# An antibody Fv against the helical face of a P-II nitrogen regulator

The binder covers two helical stretches and an adjoining loop of its target, a P-II family nitrogen regulator from Actinomycetota. On this surface, small nonpolar alanines lie among glutamates, aspartates and an occasional arginine.

Target sequence: MMKIEAVVVRDRVETVMEAVEAATGHVGVTVIEAVGHGREKGITHEYRGRVFESRFLPKALMTFVVRDELADAVIEAIADAARTGHENGDGICWMTPVSGVTHNRTGAPLEEKEPA

Starting Fv: VH: QVQLTESGPGLVAPSQSLSITCTVSGFPHTHLPSHWVRQPPGKGLEWLVVIWSNGRTGYNSALKSRLSISKDNSKSQVFLKMNSLQTDDTAMYYCARGQSMEYWGQGTTLTVSS VL: DIELTQSPATLSVTPGDSVSLSCRASQSVKSLLHWYQQKSHESPRLLIKYADALESGIPSRFSGSGSGTDFTLSINSVETEDFGMYFCQQNYQEPLTFGGGTKLEIK

The predicted pose of the binder on its target:
């Protein structure tokens, strides 16, 4: 099995989820809201006539655990849906081989058979 | 540079079969889905079929019984076959790649005529 | 199958005008709606993906909006190279479908 992780702009989370589901069907996802400092400039805002810049931008870490044969489709869906048209800040995704993936309810290996 | 090039027979008689090849270059072949889309002269676009990187296929419902798609990753090629051609199958046939069809070939014309 | 209905069928404008093209889906496609431009004798070109994301290399005068069943492509200050056909396409559900197109032509 593969664990796929992606850092995306927070506003793209729902679109990325929808694109992955359209490409692969039933795929679970875990989302952690975060702030990130990447290569993009910070957000400028004004308070009481002073200009402030935030060094961290709203991001999310999305995690999928999928069978090996679905991994490419998930990566493509994430990359395609996460792009905003800007040069930077669209995030990254990566995959990690994992073993021993276990369904918490049944204790059965998820990789060999989907529990009922 | 990403390039998609379609090649096909051009002119075919009714009831015959079509075989078209899309040759892909300039990017990794392994994770992008490939589509076939056709456009009759002066008409809109009609999606035909997709093949995903894992080999899963999806077909236009009205044409499913006549279509097949396959690929050869070692040659970076995608193949469309279509049986029982009729004159209303006359169209430009495009290959396209990506989940949102970011990349398109130039198309190849098929004329079905007796 | 999900039907996409584009309106108007033809839109006649003068360069410099701003325009909006409509695409309506027969059922929700959430945000999985894309817009393509096709000029005479050319292949389609992706403009907007996922309703509102501008594709790299597309001029910023193009923008998209909507979700669910109602979608709009907007062109601010139409230029002469913008005339041609515009198609919407959904990839929410197979079979994938295109709208019938809107022709943008010079007045």

Numbering runs sequentially along each chain. All structures and binding outcomes here are computed, and none is measured. Each mutant is built from and compared with the parent, the best design up to that point.

## Heavy-chain loops and light-chain CDR-L2

Heavy-chain p.Arg56Leu/p.Glu102Met removes two charges. In CDR-H2, Arg56 hydrogen-bonds to the backbone of target Ala23, while Glu102 in CDR-H3 forms a salt bridge with target Arg83 near the like-charged Asp80. After these replacements, the binder is predicted to hold the target about as tightly as the parent, which is retained. Both new residues only graze the target. Gains elsewhere, including heavy-chain Trp52 against target Ala73, may offset the lost bonds.

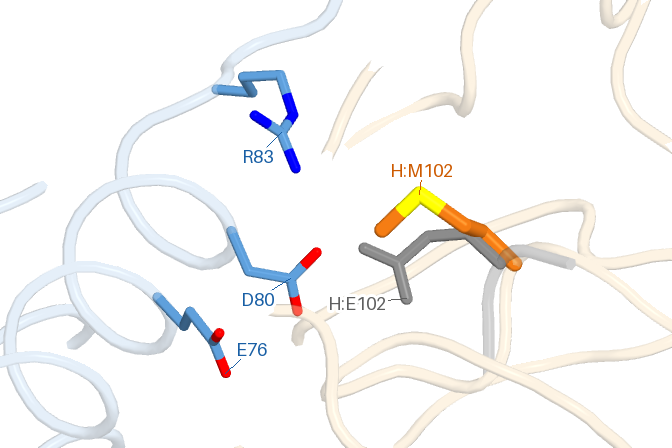
Heavy-chain p.Glu102Met near target Glu76, Asp80 and Arg83, with the old side chain gray, the new one orange and target residues blue. Throughout, dashed lines are the polar contacts of just the one model drawn; some don't hold up in repeat predictions, and the text doesn't count them.

Heavy-chain p.Pro33Ser replaces a CDR-H1 proline that just brushes target Glu76. The prediction is that this strengthens binding, and the mutant becomes the parent. Ser33 hydrogen-bonds to that glutamate through both backbone and side chain, and heavy-chain Ser53 gains a bond to it as well. Proline has neither an amide hydrogen nor a hydroxyl, so serine probably helps by offering the carboxylate these donors.

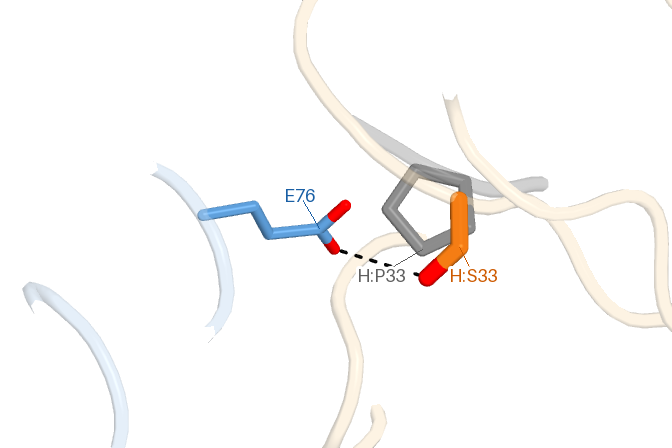
Heavy-chain p.Pro33Ser beside target Glu76.

Light-chain p.Tyr50His alters a CDR-L2 tyrosine that rests against target Thr15, Ala19, Asp80 and Ala81 and hydrogen-bonds to Asp80. The replacement is expected to strongly disfavor complex formation and is dropped. The model gives no reliable placement for histidine, whose smaller ring may be unable to bridge the two helices.

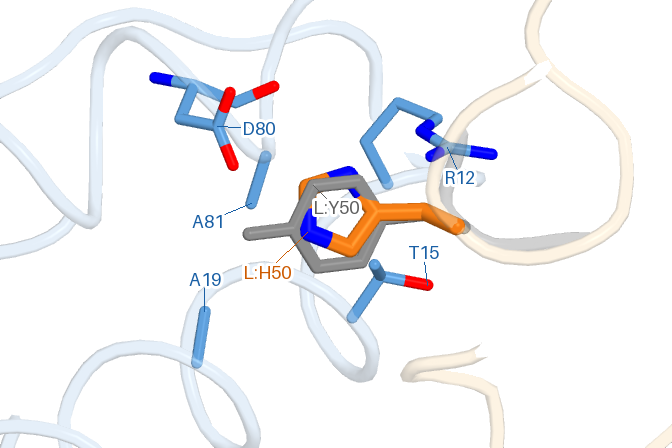
Light-chain p.Tyr50His with target Thr15, Ala19, Asp80 and Ala81.

Heavy-chain p.Gln99Leu changes a CDR-H3 glutamine that hydrogen-bonds to the backbone of target Ala19, touches Ala77 and bonds to Glu76 through its own backbone. Carrying leucine, the binder forms a stronger predicted interaction than the parent and takes its place. Leu99 loses the bond to target Ala19, keeps the one to Glu76 and lies against Glu76 and Ala77. A nonpolar side chain plausibly suits this alanine-rich patch, though bonds gained between light-chain Ser31 and target Glu18 may contribute.

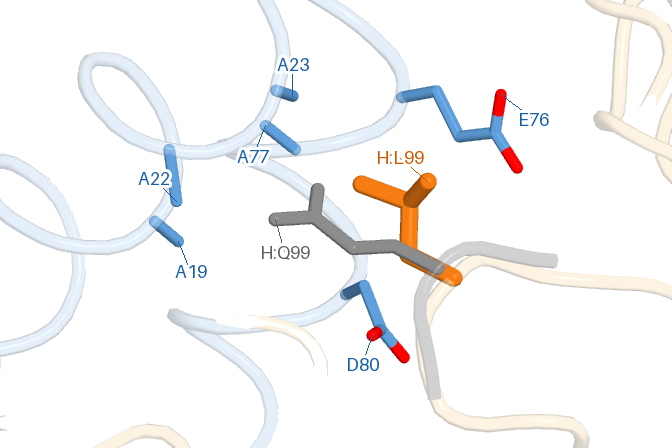
Heavy-chain p.Gln99Leu among target Ala19, Ala23, Glu76 and Ala77.

Light-chain p.Tyr50Lys puts a positive charge in place of the ring that spans target Thr15, Ala19, Asp80 and Ala81. After this replacement, the modelled binder holds the target far more loosely than the parent, which stays. No dependable bound arrangement emerges. Lysine could in principle pair with target Asp80, but charge apparently cannot substitute for broad aromatic packing.

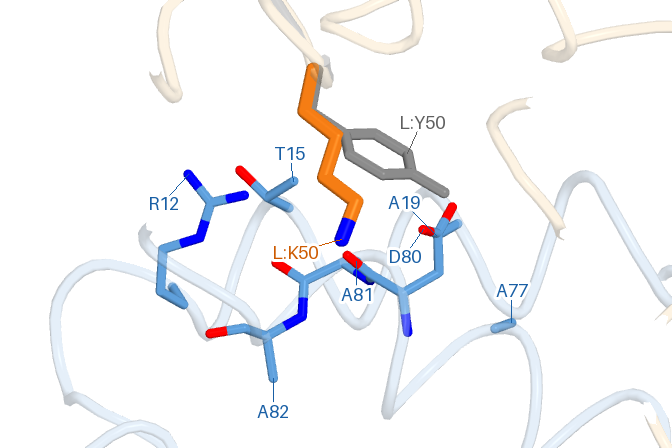
Light-chain p.Tyr50Lys laid onto the parent's pose, with target Thr15, Ala19, Asp80 and Ala81.

## The alanine patch and its acidic borders

Heavy-chain p.Ser33Gly/p.Leu99Lys changes the serine bonded to target Glu76 and the leucine lying against Glu76 and Ala77. The pair is expected to weaken binding and is not kept. Gly33 retains only its backbone bond, while Lys99 touches target Glu76, Ala77 and Asp80 but loses its own backbone bond. The missing hydroxyl, a charge on a nonpolar patch, or both could be responsible.

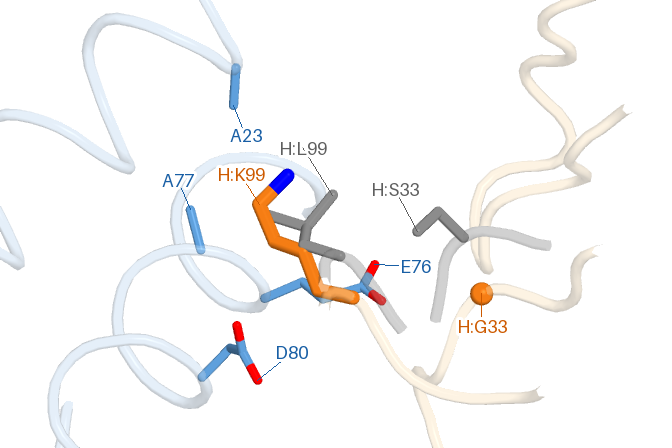
Heavy-chain p.Ser33Gly/p.Leu99Lys with target Ala23, Glu76, Ala77 and Asp80.

Light-chain p.Leu32Asn replaces a CDR-L1 leucine that sits against target Glu18 and Ala19. In the model it disfavors complex formation, so leucine stays. Asn32 only skims these residues and target Ala22, suggesting that a polar amide covers this surface less well than a hydrocarbon branch.

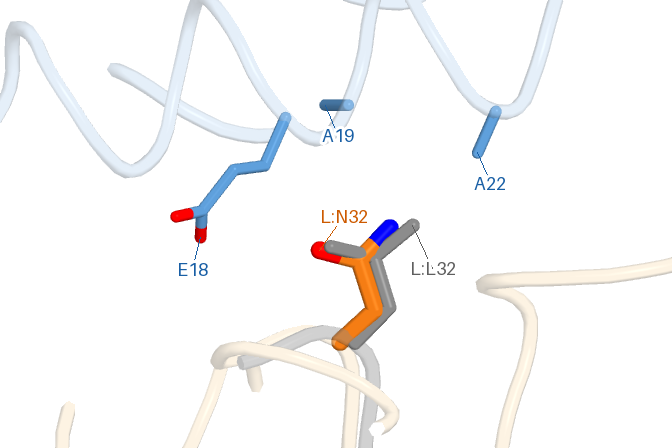
Light-chain p.Leu32Asn near target Glu18, Ala19 and Ala22.

Heavy-chain p.Ser100Tyr enlarges a CDR-H3 serine whose backbone and hydroxyl both hydrogen-bond to target Asp80. With tyrosine, the computed interaction is much weaker than the parent's, and the mutant is set aside. Its placement is too uncertain to assign contacts. The ring probably lacks room where serine fits closely against the target.

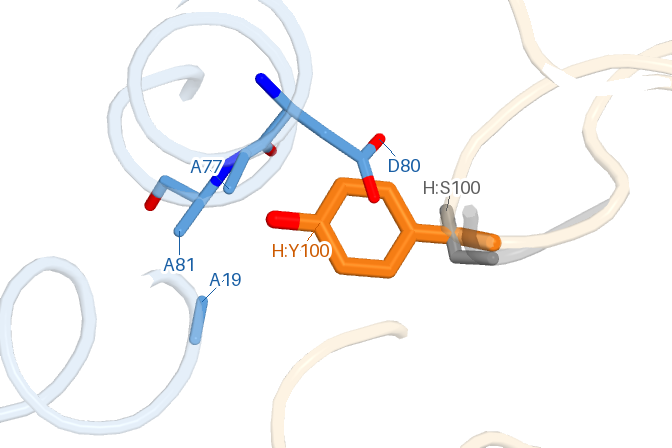
Heavy-chain p.Ser100Tyr laid onto the parent's pose, with target Ala19, Ala77, Asp80 and Ala81.

Heavy-chain p.Ser33Thr adds a methyl group to the serine that hydrogen-bonds to target Glu76. The binder is then predicted to hold on about as tightly as the parent, and serine is retained. Thr33 preserves the backbone and side-chain bonds, which likely explains the tolerance, although heavy-chain Ser100 loses its backbone bond to target Asp80.

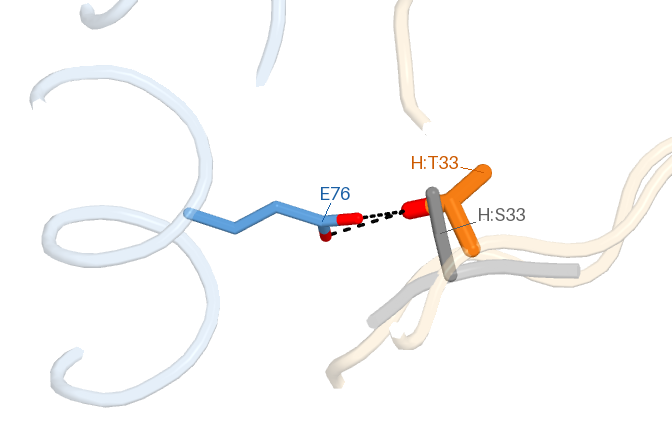
Heavy-chain p.Ser33Thr beside target Glu76.

Light-chain p.Tyr50Val substitutes a short nonpolar branch for the tyrosine that touches both helices and bonds to target Asp80. The prediction is that this greatly weakens binding, and the parent stands. Valine cannot be positioned with confidence. Together with histidine and lysine, it suggests that the site needs tyrosine's large ring, its hydroxyl, or both.

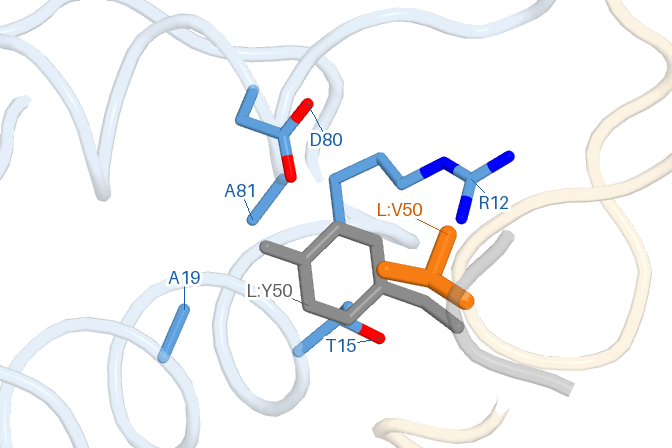
Light-chain p.Tyr50Val with target Thr15, Ala19, Asp80 and Ala81.

## The interface rim and CDR-H3

Heavy-chain p.Ser53Gly/p.Gly98Leu removes a CDR-H2 hydroxyl bonded to target Asp72 and enlarges a CDR-H3 glycine that scarcely reaches target Glu76. The pair is expected to leave complex formation essentially unaffected and is not adopted. Both new residues make only marginal contact, while heavy-chain Trp52 gains packing against target Ala23. The lost bond may be dispensable or compensated.

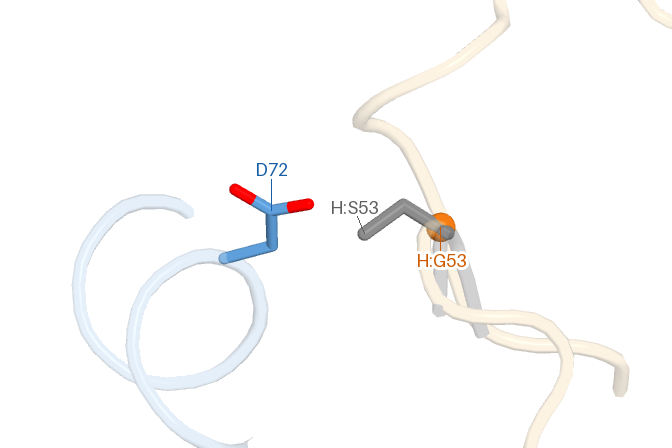
Heavy-chain p.Ser53Gly beside target Asp72.

Heavy-chain p.Asn54Tyr/light-chain p.Asp52Leu changes a CDR-H2 asparagine bonded to the backbone of target Glu69 and a CDR-L2 aspartate salt-bridged to target Arg12. Carrying both, the binder forms a weaker predicted interaction than the parent, which is kept. Tyr54 leans on target Ala73, and Leu52 finds no lasting contact. The lost salt bridge is a plausible cause, but neither replacement is tested alone.

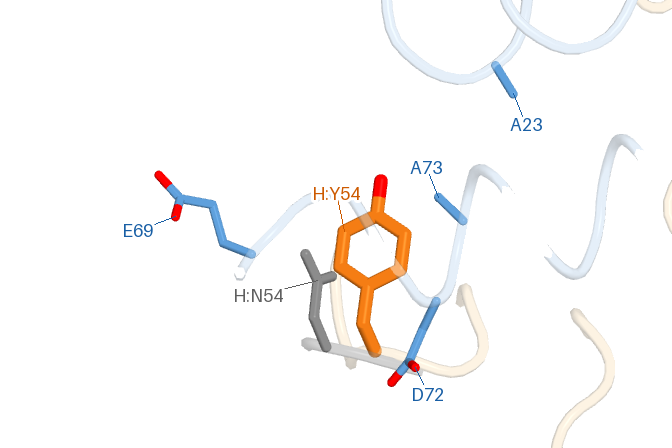
Heavy-chain p.Asn54Tyr near target Glu69, Asp72 and Ala73.

Heavy-chain p.Leu32Phe/light-chain p.Ser31Phe replaces a CDR-H1 leucine resting on target Glu76 and a CDR-L1 serine bonded to target Glu18 through backbone and hydroxyl. After these replacements, the modelled binder holds on more loosely than the parent, and neither is kept. Heavy-chain Phe32 hardly meets target Glu76, while light-chain Phe31 trades the bonds to target Glu18 for packing against Glu14. Either loss could account for the result.

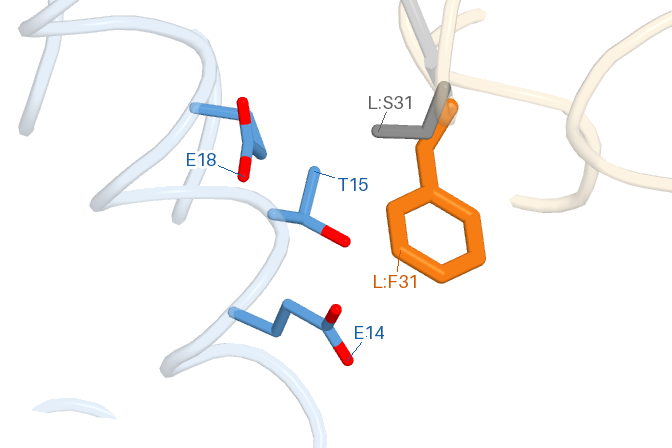
Light-chain p.Ser31Phe with target Glu14, Thr15 and Glu18.

Heavy-chain p.Leu99His exchanges the leucine lying against target Glu76 and Ala77 for a polar ring. It is expected to weaken binding, so leucine remains. His99 keeps these contacts and the backbone bond, and also reaches target Asp80. Heavy-chain Ser53 gains bonds to the backbone of target Asp72 and Ala73. The contacts therefore do not explain the outcome, but a cost of burying polar atoms would fit glutamine, lysine and histidine alike.

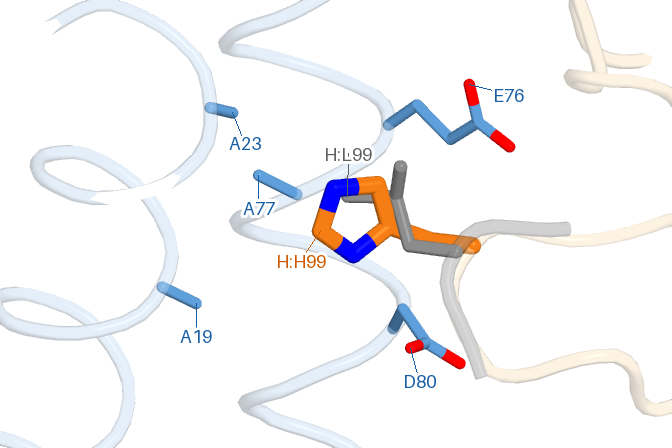
Heavy-chain p.Leu99His among target Ala23, Glu76, Ala77 and Asp80.

Heavy-chain p.His31Tyr/p.Asn54Glu changes a CDR-H1 histidine touching target Asp72 and the asparagine bonded to the backbone of target Glu69. In the model the pair favors complex formation, and the mutant becomes the parent. Tyr31 spreads across target Asp72, Ile75 and Glu76, while Glu54 lies against target Glu69 despite their like charges. Heavy-chain Trp52 and Ser53 also gain packing. Broader aromatic coverage is a possible reason, though the two replacements' effects cannot be separated.

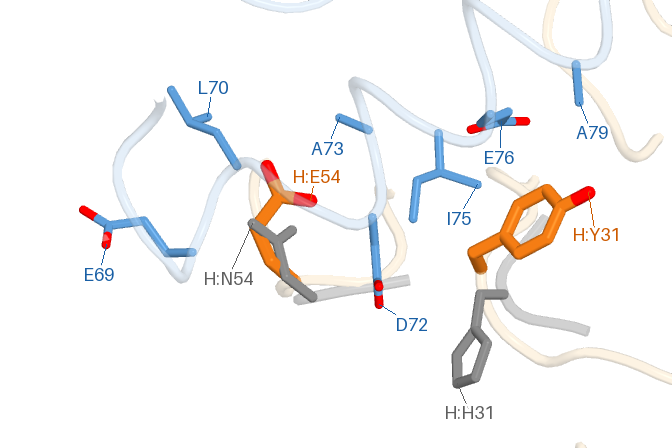
Heavy-chain p.His31Tyr/p.Asn54Glu with target Glu69, Asp72, Ile75 and Glu76.

## The whole interface

The best design carries heavy-chain p.His31Tyr/p.Pro33Ser/p.Asn54Glu/p.Gln99Leu. Its predicted binding is far better than that of the starting Fv, and its interface is modelled with confidence.

Final Fv: VH: QVQLTESGPGLVAPSQSLSITCTVSGFPHTYLSSHWVRQPPGKGLEWLVVIWSEGRTGYNSALKSRLSISKDNSKSQVFLKMNSLQTDDTAMYYCARGLSMEYWGQGTTLTVSS VL: DIELTQSPATLSVTPGDSVSLSCRASQSVKSLLHWYQQKSHESPRLLIKYADALESGIPSRFSGSGSGTDFTLSINSVETEDFGMYFCQQNYQEPLTFGGGTKLEIK

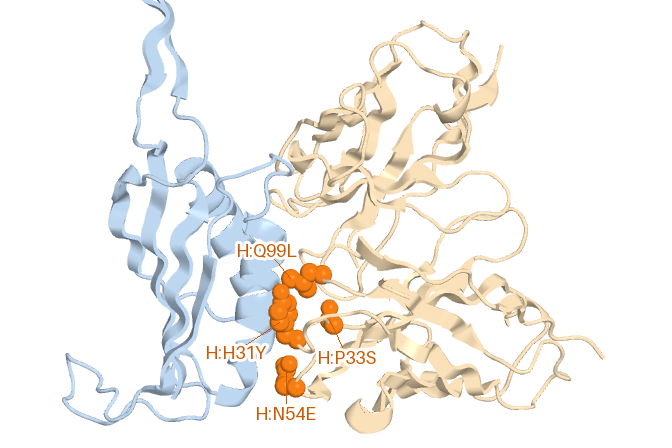
The final complex, with the target pale blue, the binder pale orange and side chains that differ from the start as orange spheres.

The predictions favor a binder that covers the target's alanines with nonpolar groups and offers hydrogen-bond donors to the surrounding carboxylates. The preferred packing residues are light-chain Tyr50 across both helices, heavy-chain Leu99 over target Ala77 and light-chain Leu32 beside target Glu18. Small hydroxyl residues serve as donors: serine or threonine at heavy-chain position 33 for target Glu76, and heavy-chain Ser100 for target Asp80.

Evidence from paired replacements is less certain. It supports heavy-chain Tyr31 with Glu54, and retaining light-chain Ser31 and Asp52 opposite target Glu18 and Arg12. The predictions argue most strongly against replacing light-chain Tyr50 or putting a bulky ring at heavy-chain position 100. They also disfavor polar side chains at heavy-chain position 99 and light-chain position 32, even with acidic target residues close by.